Designing a nanobody against Toyonsin

The chemical problem at this site on Toyonsin, a Bacillus protein, is to cover a largely helical patch where greasy side chains, including two tryptophans, lie among polar groups and a glutamate. A binder has to bury the former without stranding the latter. All structures and binding effects here are model predictions, and experiments might show something different.

Target sequence: MINTAWKIIKALQKYGTKAYNVIKKGGQAMYDSFMAAKAKGWTHAAWWLVEHGSTLGTFYDLLKAAGLID

Starting nanobody: QVQLVESGGGSVQAGGSLRLSCAASGSTISTYVMAWFRQAPGKGREGVAVIDGGFLLSDAVKGRFTISQDNAKNTLYLQMNSLKPEDTAMYYCAATDKGRYYRILRSSENYPYWGQGTQVTVSS

Modelled complex:
Amino acid sequence: MINTAWKIIKALQKYGTKAYNVIKKGGQAMYDSFMAAKAKGWTHAAWWLVEHGSTLGTFYDLLKAAGLID
Amino acid sequence: QVQLVESGGGSVQAGGSLRLSCAASGSTISTYVMAWFRQAPGKGREGVAVIDGGFLLSDAVKGRFTISQDNAKNTLYLQMNSLKPEDTAMYYCAATDKGRYYRILRSSENYPYWGQGTQVTVSS
Repeated sequence: MINTAWKIIKALQKYGTKAYNVIKKGGQAMYDSFMAAKAKGWTHAAWWLVEHGSTLGTFYDLLKAAGLID
Repeated sequence: QVQLVESGGGSVQAGGSLRLSCAASGSTISTYVMAWFRQAPGKGREGVAVIDGGFLLSDAVKGRFTISQDNAKNTLYLQMNSLKPEDTAMYYCAATDKGRYYRILRSSENYPYWGQGTQVTVSS
């Protein structure tokens, strides 16, 4: 789970806008909540994903389907 | 099943360093989510660091502490640098089974296995 959170974060850092647009497809409310956590820093974003497993799973699946996570 | 024993606590001046160890027996720590918690007098147990492949640190210790594990020695570590008086607490090693369902890994109630703790005291 922690490794999955960091894979998502690394994809966001590596692919920028492309990756953000991909995870936004999971829903605006979920995206907005994650972005609020990210605004506090990447460590907060990682903790948030670990504590919100349905969103972590959704973001991972979206990014993997888009080819942005191995 | 898994038994956990902490060591390495002690008294140190502010700015100093300590390395805590948690020796595990009865089971292999690589099959668990491992964590460090701490409890200061009159407070609840506070999550410090969690490791499960990757790791996470609390804001209070980010940049100063490092969590690691040595699977060959079946031992969890907490390297504590730039210690502050507010780091004074009993430090606990904890383990929970790797699960399919997500748990709040900073919450002590999600950890069934605990060591007895090691005291860290930081004087100003």

Numbering is sequential along each chain, not by an antibody scheme. Mutations are always in the binder.

At the start, CDR2 lays L56 against target I2, W6, A46, W47 and V50, while the backbone of G54, F55 and L57 hydrogen-bonds to target N3, W6 and W47, respectively. From CDR3, L105 touches target V50, and R106 lies on target W47 and forms a salt bridge with E51. Each mutant is built on, and compared with, the best design so far, which I call the template.

Mutant 1 combines L to I at position 56, L to I at position 105 and S to G at position 107; relative to the starting template, predicted binding improves. I56 keeps target I2, A46 and W47 but gives up W6 and V50, while I105 adds target W47 to its contact with V50. Position 107 makes no steady contact either way. Binder D59 gains a hydrogen bond to target T43, and binder L57 loses its bond to W47. Isoleucine may fit around the tryptophan better, but no one mutation can take the credit. All three carry forward.

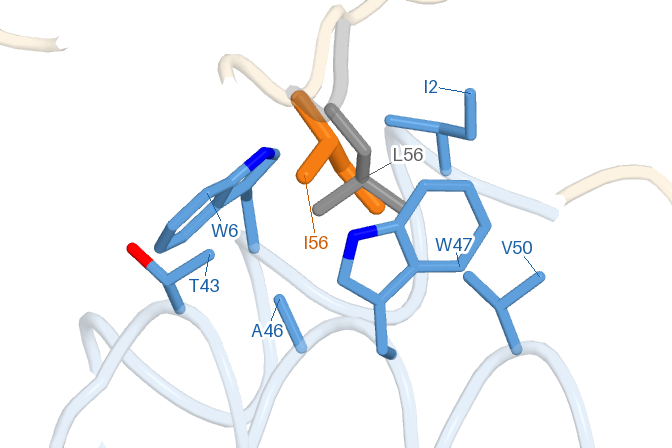
L to I at position 56 among target I2, W6, A46, W47 and V50, with the old side chain gray, the new one orange and target residues blue. In every panel, a dashed line is a polar contact in that particular model; some don't hold up in repeat predictions, and the text doesn't count them.

Mutant 2. Predicted binding with Y to D at position 101 improves. Neither side chain holds a steady contact, but the neighboring Y102 now packs against target V50, and R103 against target E51. I read this as an indirect effect on how CDR3 settles. D101 joins the template.

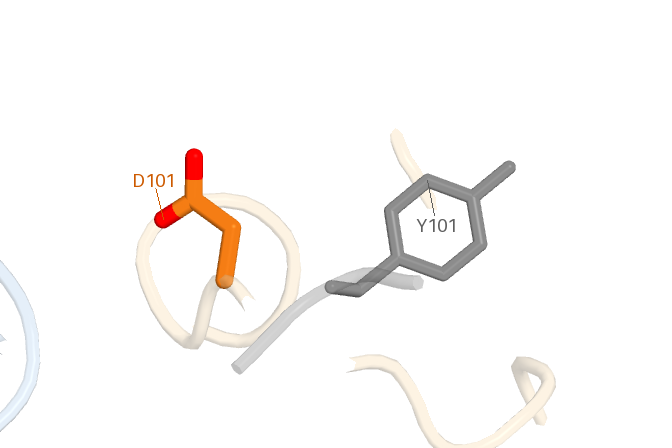
Y to D at position 101, with the old binder laid onto the new pose and no target residue close enough to draw.

Mutant 3. Benchmarked against the template, the variant with D to T at position 97 and Y to G at position 102 ranks higher for predicted binding. Position 97 has no steady contact before or after. Y102 rests on target M1 and V50, whereas glycine only grazes those and E51. The contacts do not explain the gain, though the ring is evidently dispensable here. Both mutations stay.

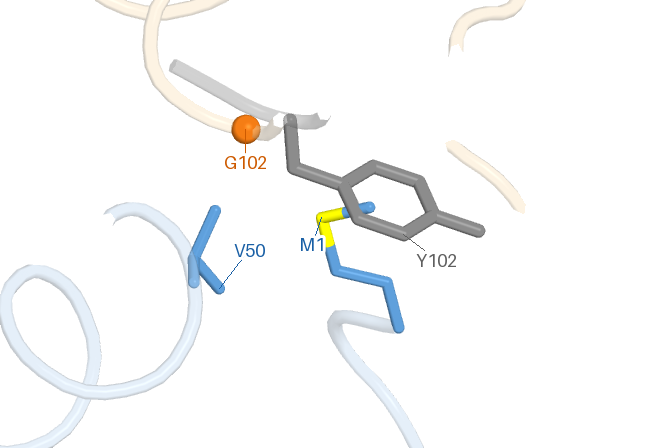
Y to G at position 102, beside target M1 and V50.

Mutant 4. With G to T at position 54, I to T at position 56 and R to K at position 103, predicted binding falls sharply. No reliable pose emerges. In the template, these positions bond to target N3, cover I2, A46 and W47, and meet E51, respectively. A hydroxyl in the greasy patch could be costly, but three contact points change at once. The template stands.

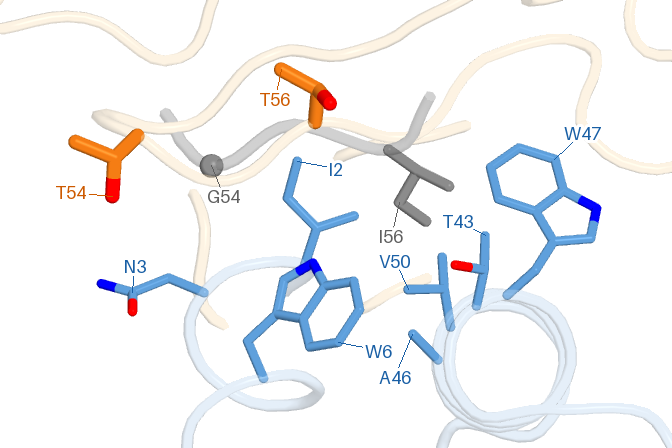
G to T at position 54 and I to T at position 56, near target I2, N3, A46 and W47.

Mutant 5. For G to Y at position 102, R to I at position 103 and I to L at position 105, the expected strength of binding shrinks greatly. The model cannot place this binder with confidence. The template's I105 by now covers target I2, W47 and V50. Since Y102 and L105 both occur in earlier docked designs, I suspect the loss of arginine beside target E51, without proof.

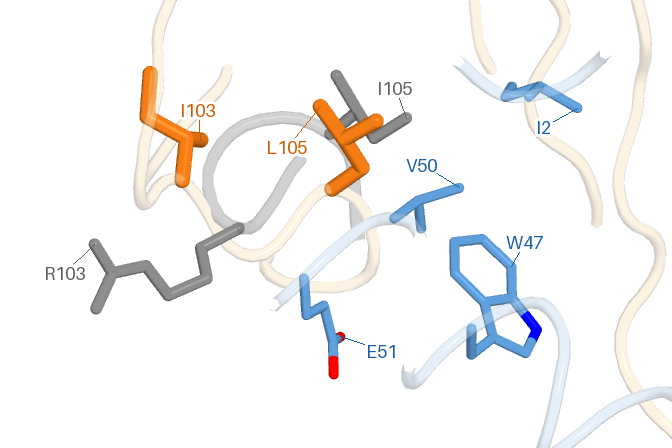
R to I at position 103 and I to L at position 105, near target I2, W47, V50 and E51.

Mutant 6. Relative to the template, D to F at position 101 with R to K at position 103 makes the modelled interaction much weaker. F101 packs on target M1 and G53, where aspartate only brushes M1 and E51. However, K103 lacks arginine's steady contact with target E51, and binder I105 leaves target I2. Keeping a positive charge and adding a ring is not enough in this pairing.

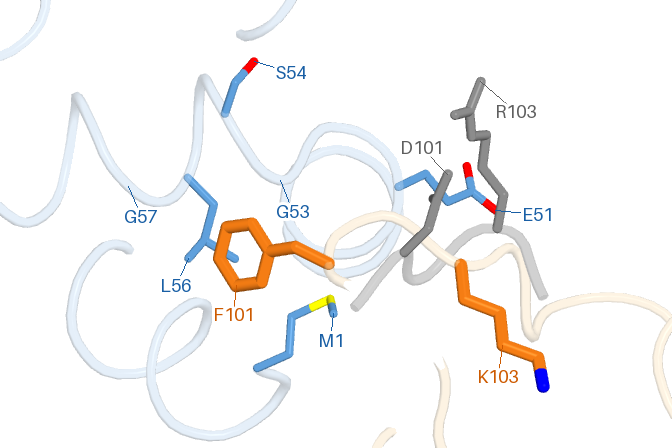
D to F at position 101 and R to K at position 103, near target M1, E51 and G53.

Mutant 7 has R to F at position 103 alone; against the template, computed binding deteriorates badly. Phenylalanine still packs against target E51, so simply touching the glutamate does not suffice. Arginine probably offers useful electrostatic complementarity, even without forming a salt bridge.

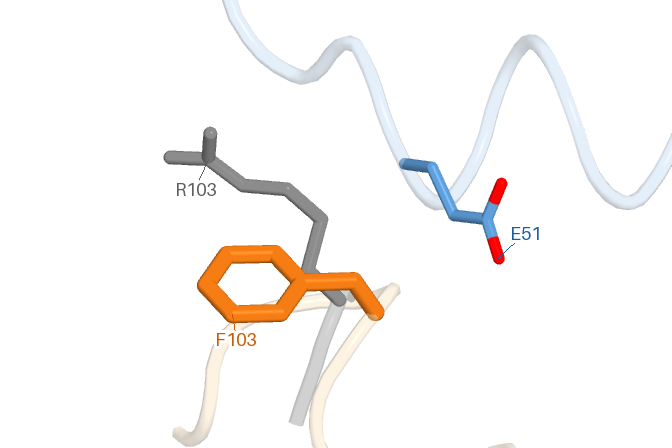
R to F at position 103, beside target E51.

Mutant 8. Predicted binding with R to N at position 106 worsens drastically. No convincing pose remains. R106 does two jobs, lying against target W47 and pairing with target E51, and a short, neutral asparagine is presumably unable to replace either the reach or the charge.

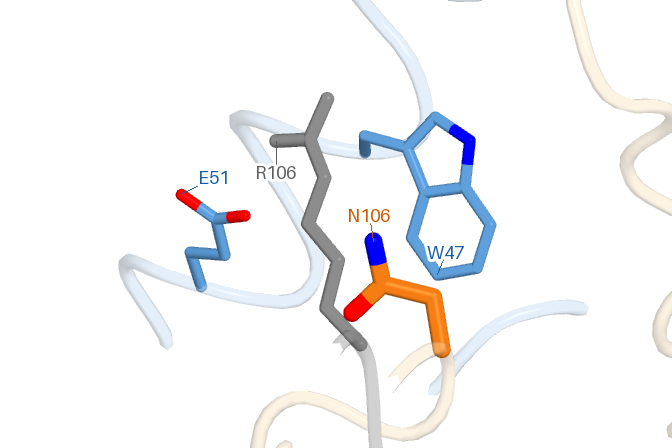
R to N at position 106, near target W47 and E51.

Mutant 9. Set against the template, I to T at position 105 ranks far lower for predicted binding. Isoleucine covers target I2, W47 and V50, while threonine hardly reaches W47 and E51. Other contacts appear: binder I56 meets target V50, and binder I104 packs on target I2 and makes a backbone-to-backbone hydrogen bond with V50. These do not compensate. Both residues are beta-branched, so the missing nonpolar bulk is the likely cause.

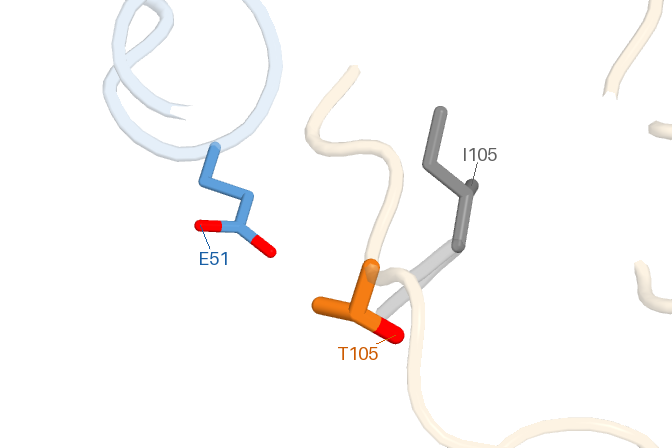
I to T at position 105 near target E51, with the old binder laid onto the new pose.

Mutant 10. After G to P at position 54, I to V at position 56 and I to P at position 105, expected binding is greatly reduced. The docking becomes uncertain. Both isoleucines that cover target I2 and W47 get smaller, and proline constrains the backbone that bonds to target N3. Any of these could be responsible.

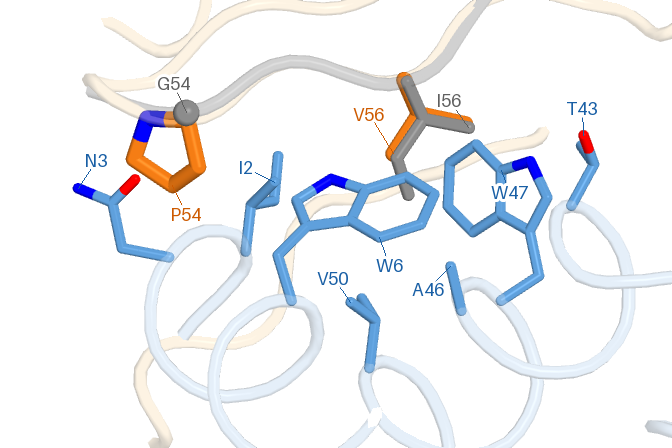
G to P at position 54 and I to V at position 56 near target I2, N3 and W47, with the mutant laid onto the template's pose.

Mutant 11. For I to G at position 104, the predicted strength of binding grows. Neither residue makes a steady target contact, so the contacts offer no explanation. Perhaps glycine eases the loop between R103 and I105. This becomes the template.

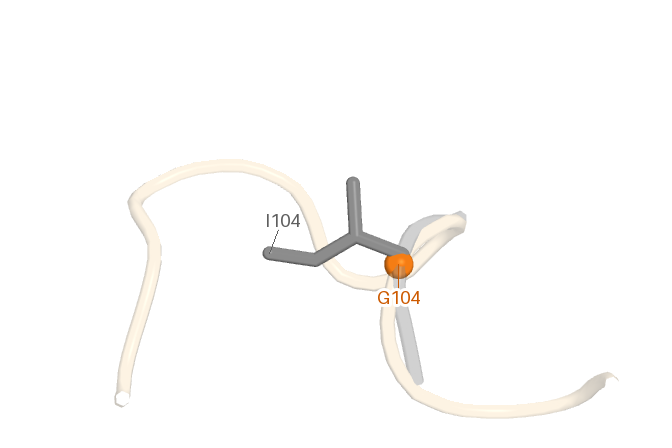
I to G at position 104, with no target residue near enough to draw.

Mutant 12. Together, V to F at position 50 and G to A at position 102 make the modelled interaction far weaker than the template's. F50 touches target W47 as valine does, while A102 loses glycine's glancing contacts. Binder D52 gains packing on target I2 and a hydrogen bond to the M1 backbone, but G54 loses its bond to target N3, and D59 leaves target T43. This looks like a shift of CDR2.

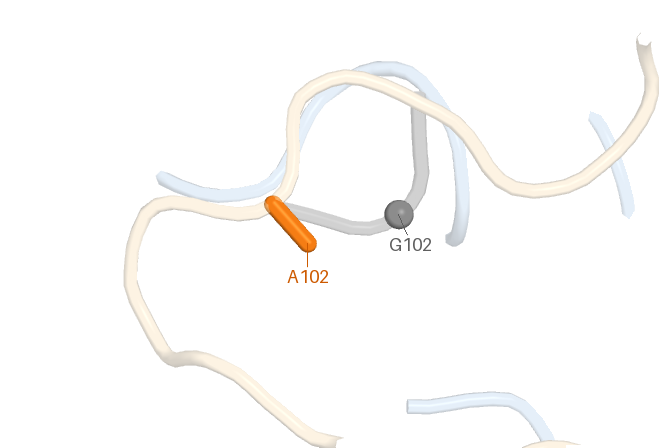
G to A at position 102, with the old binder laid onto the new pose and no target residue in range.

Mutant 13 carries R to Y at position 103; relative to the template, predicted binding deteriorates severely. Like phenylalanine, tyrosine stays against target E51, and its hydroxyl brings no rescue. With lysine also losing out, albeit alongside other mutations, arginine's particular reach and charge seem to matter.

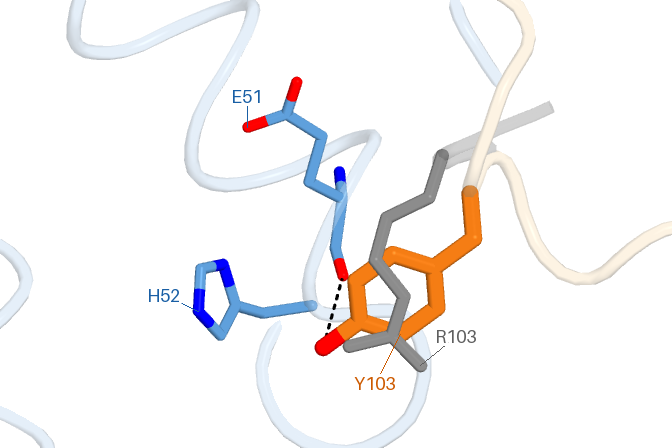
R to Y at position 103, beside target E51 and H52.

Mutant 14. Computed binding with G to N at position 54, S to N at position 58 and G to Y at position 102 worsens greatly. There is no trustworthy pose. In the template, S58 has no steady contact and G102 only skims the target, which makes G54, bonded to target N3, the natural suspect, though the restored ring may contribute.

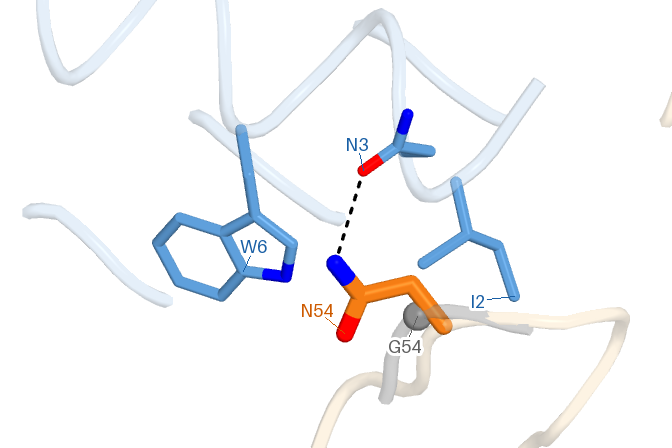
G to N at position 54, near target I2, N3 and W6.

Mutant 15. Compared with the template, G to Y at position 54 plus R to E at position 103 ranks far lower for predicted binding. The model finds no dependable arrangement. Tyrosine may crowd the backbone approach to target N3, and glutamate would be expected to repel target E51.

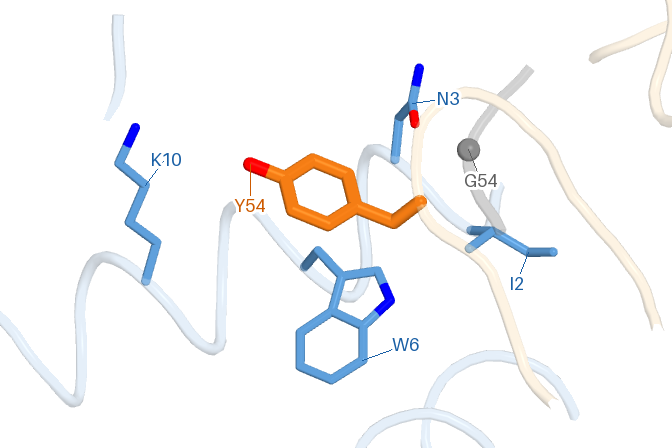
G to Y at position 54, near target I2, N3, W6 and K10.

Mutant 16. With V to Y at position 50, D to Q at position 59 and R to E at position 106, expected binding drops steeply. The pose is unresolved. Reversing the charge that pairs with target E51 could be enough, but the mutant also enlarges a residue against target W47 and replaces the one bonded to T43.

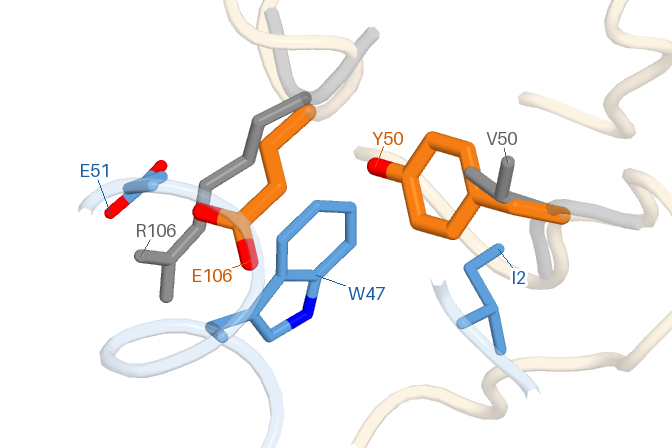
V to Y at position 50 and R to E at position 106 near target I2, W47 and E51, with the mutant laid onto the template's pose.

Mutant 17. For V to W at position 50 with I to M at position 56, the predicted strength of binding shrinks. W50 stays on target W47, and M56 adds target W6 to isoleucine's contacts. As in mutant 12, binder D52 picks up target M1 and I2 while the bonds to N3 and T43 disappear. The two share an aromatic at position 50, which suggests that bulk there displaces CDR2.

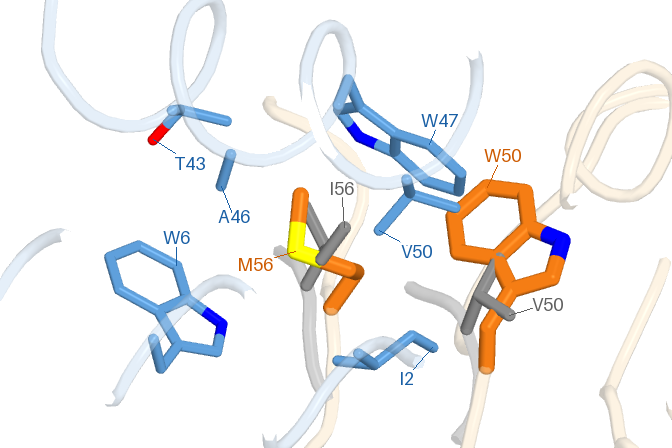
V to W at position 50 and I to M at position 56, among target I2, W6, A46 and W47.

Mutant 18. Relative to the template, D to T at position 52, G to S at position 54 and G to S at position 99 make the modelled interaction much weaker. No pose is credible. In the template, D52 only brushes target I2, and G99 has no steady contact. Even serine may be too much beside target N3, although position 54 is never changed alone.

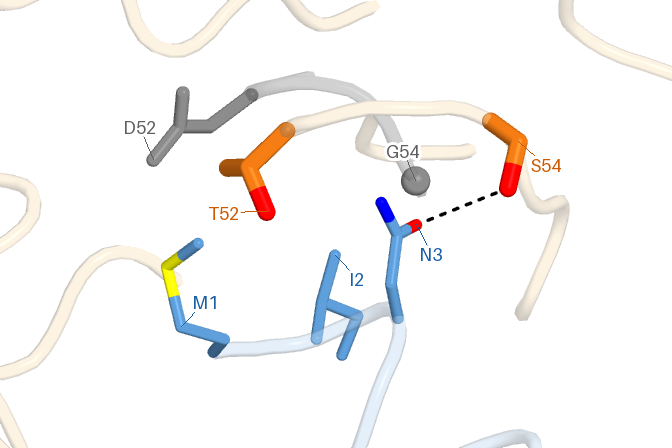
D to T at position 52 and G to S at position 54, near target M1, I2 and N3.

Mutant 19 has F to P at position 55; against the template, predicted binding deteriorates sharply. The binder no longer docks convincingly. F55 hydrogen-bonds to target W6 through its backbone, and proline, which restricts backbone angles and lacks an amide hydrogen, probably disrupts that geometry. Losing the ring may also matter.

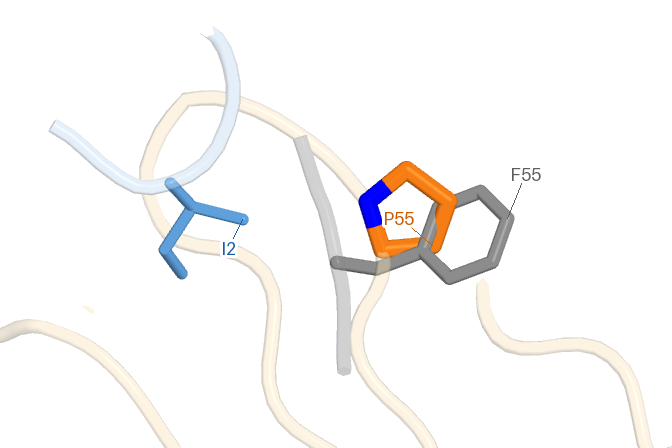
F to P at position 55 near target I2, with the mutant laid onto the template's pose.

The best design is mutant 11, with a confidently modelled interface and far better predicted binding than the start. It carries I56, T97, D101, G102, G104, I105 and G107.

Final sequence: QVQLVESGGGSVQAGGSLRLSCAASGSTISTYVMAWFRQAPGKGREGVAVIDGGFILSDAVKGRFTISQDNAKNTLYLQMNSLKPEDTAMYYCAATTKGRDGRGIRGSENYPYWGQGTQVTVSS

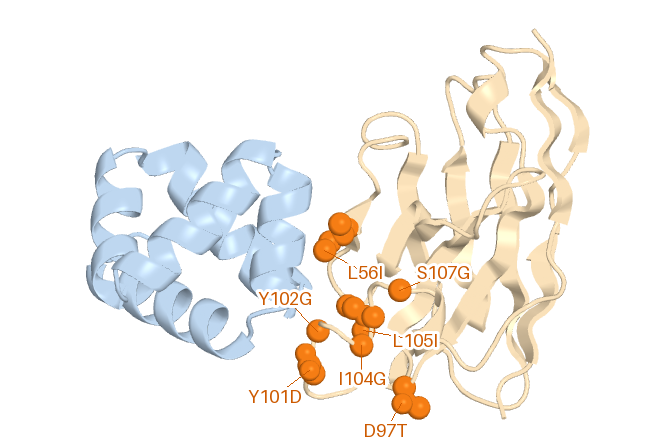
The final complex, with the target pale blue, the binder pale orange and side chains that differ from the start as orange spheres.

The predictions favor surrounding target W47 with aliphatic side chains of moderate size: binder V50, I56, which also covers target I2 and A46, and I105, which also covers target V50. Beside target E51 they favor two arginines, R106 for the salt bridge and packing on W47, and R103 alongside. Binder G54 and F55 supply backbone hydrogen bonds to target N3 and W6, while D59 and framework K62 bond to target T43. Away from these anchors, the favored CDR3 has smaller residues at positions 101, 102 and 104.

The clearest things to avoid, each tested alone, are aromatics at binder position 103, asparagine at 106, threonine at 105 and proline at 55. Aromatics at 50 and any side chain at 54 also look unfavorable in the predictions, though that evidence comes only from combined mutations.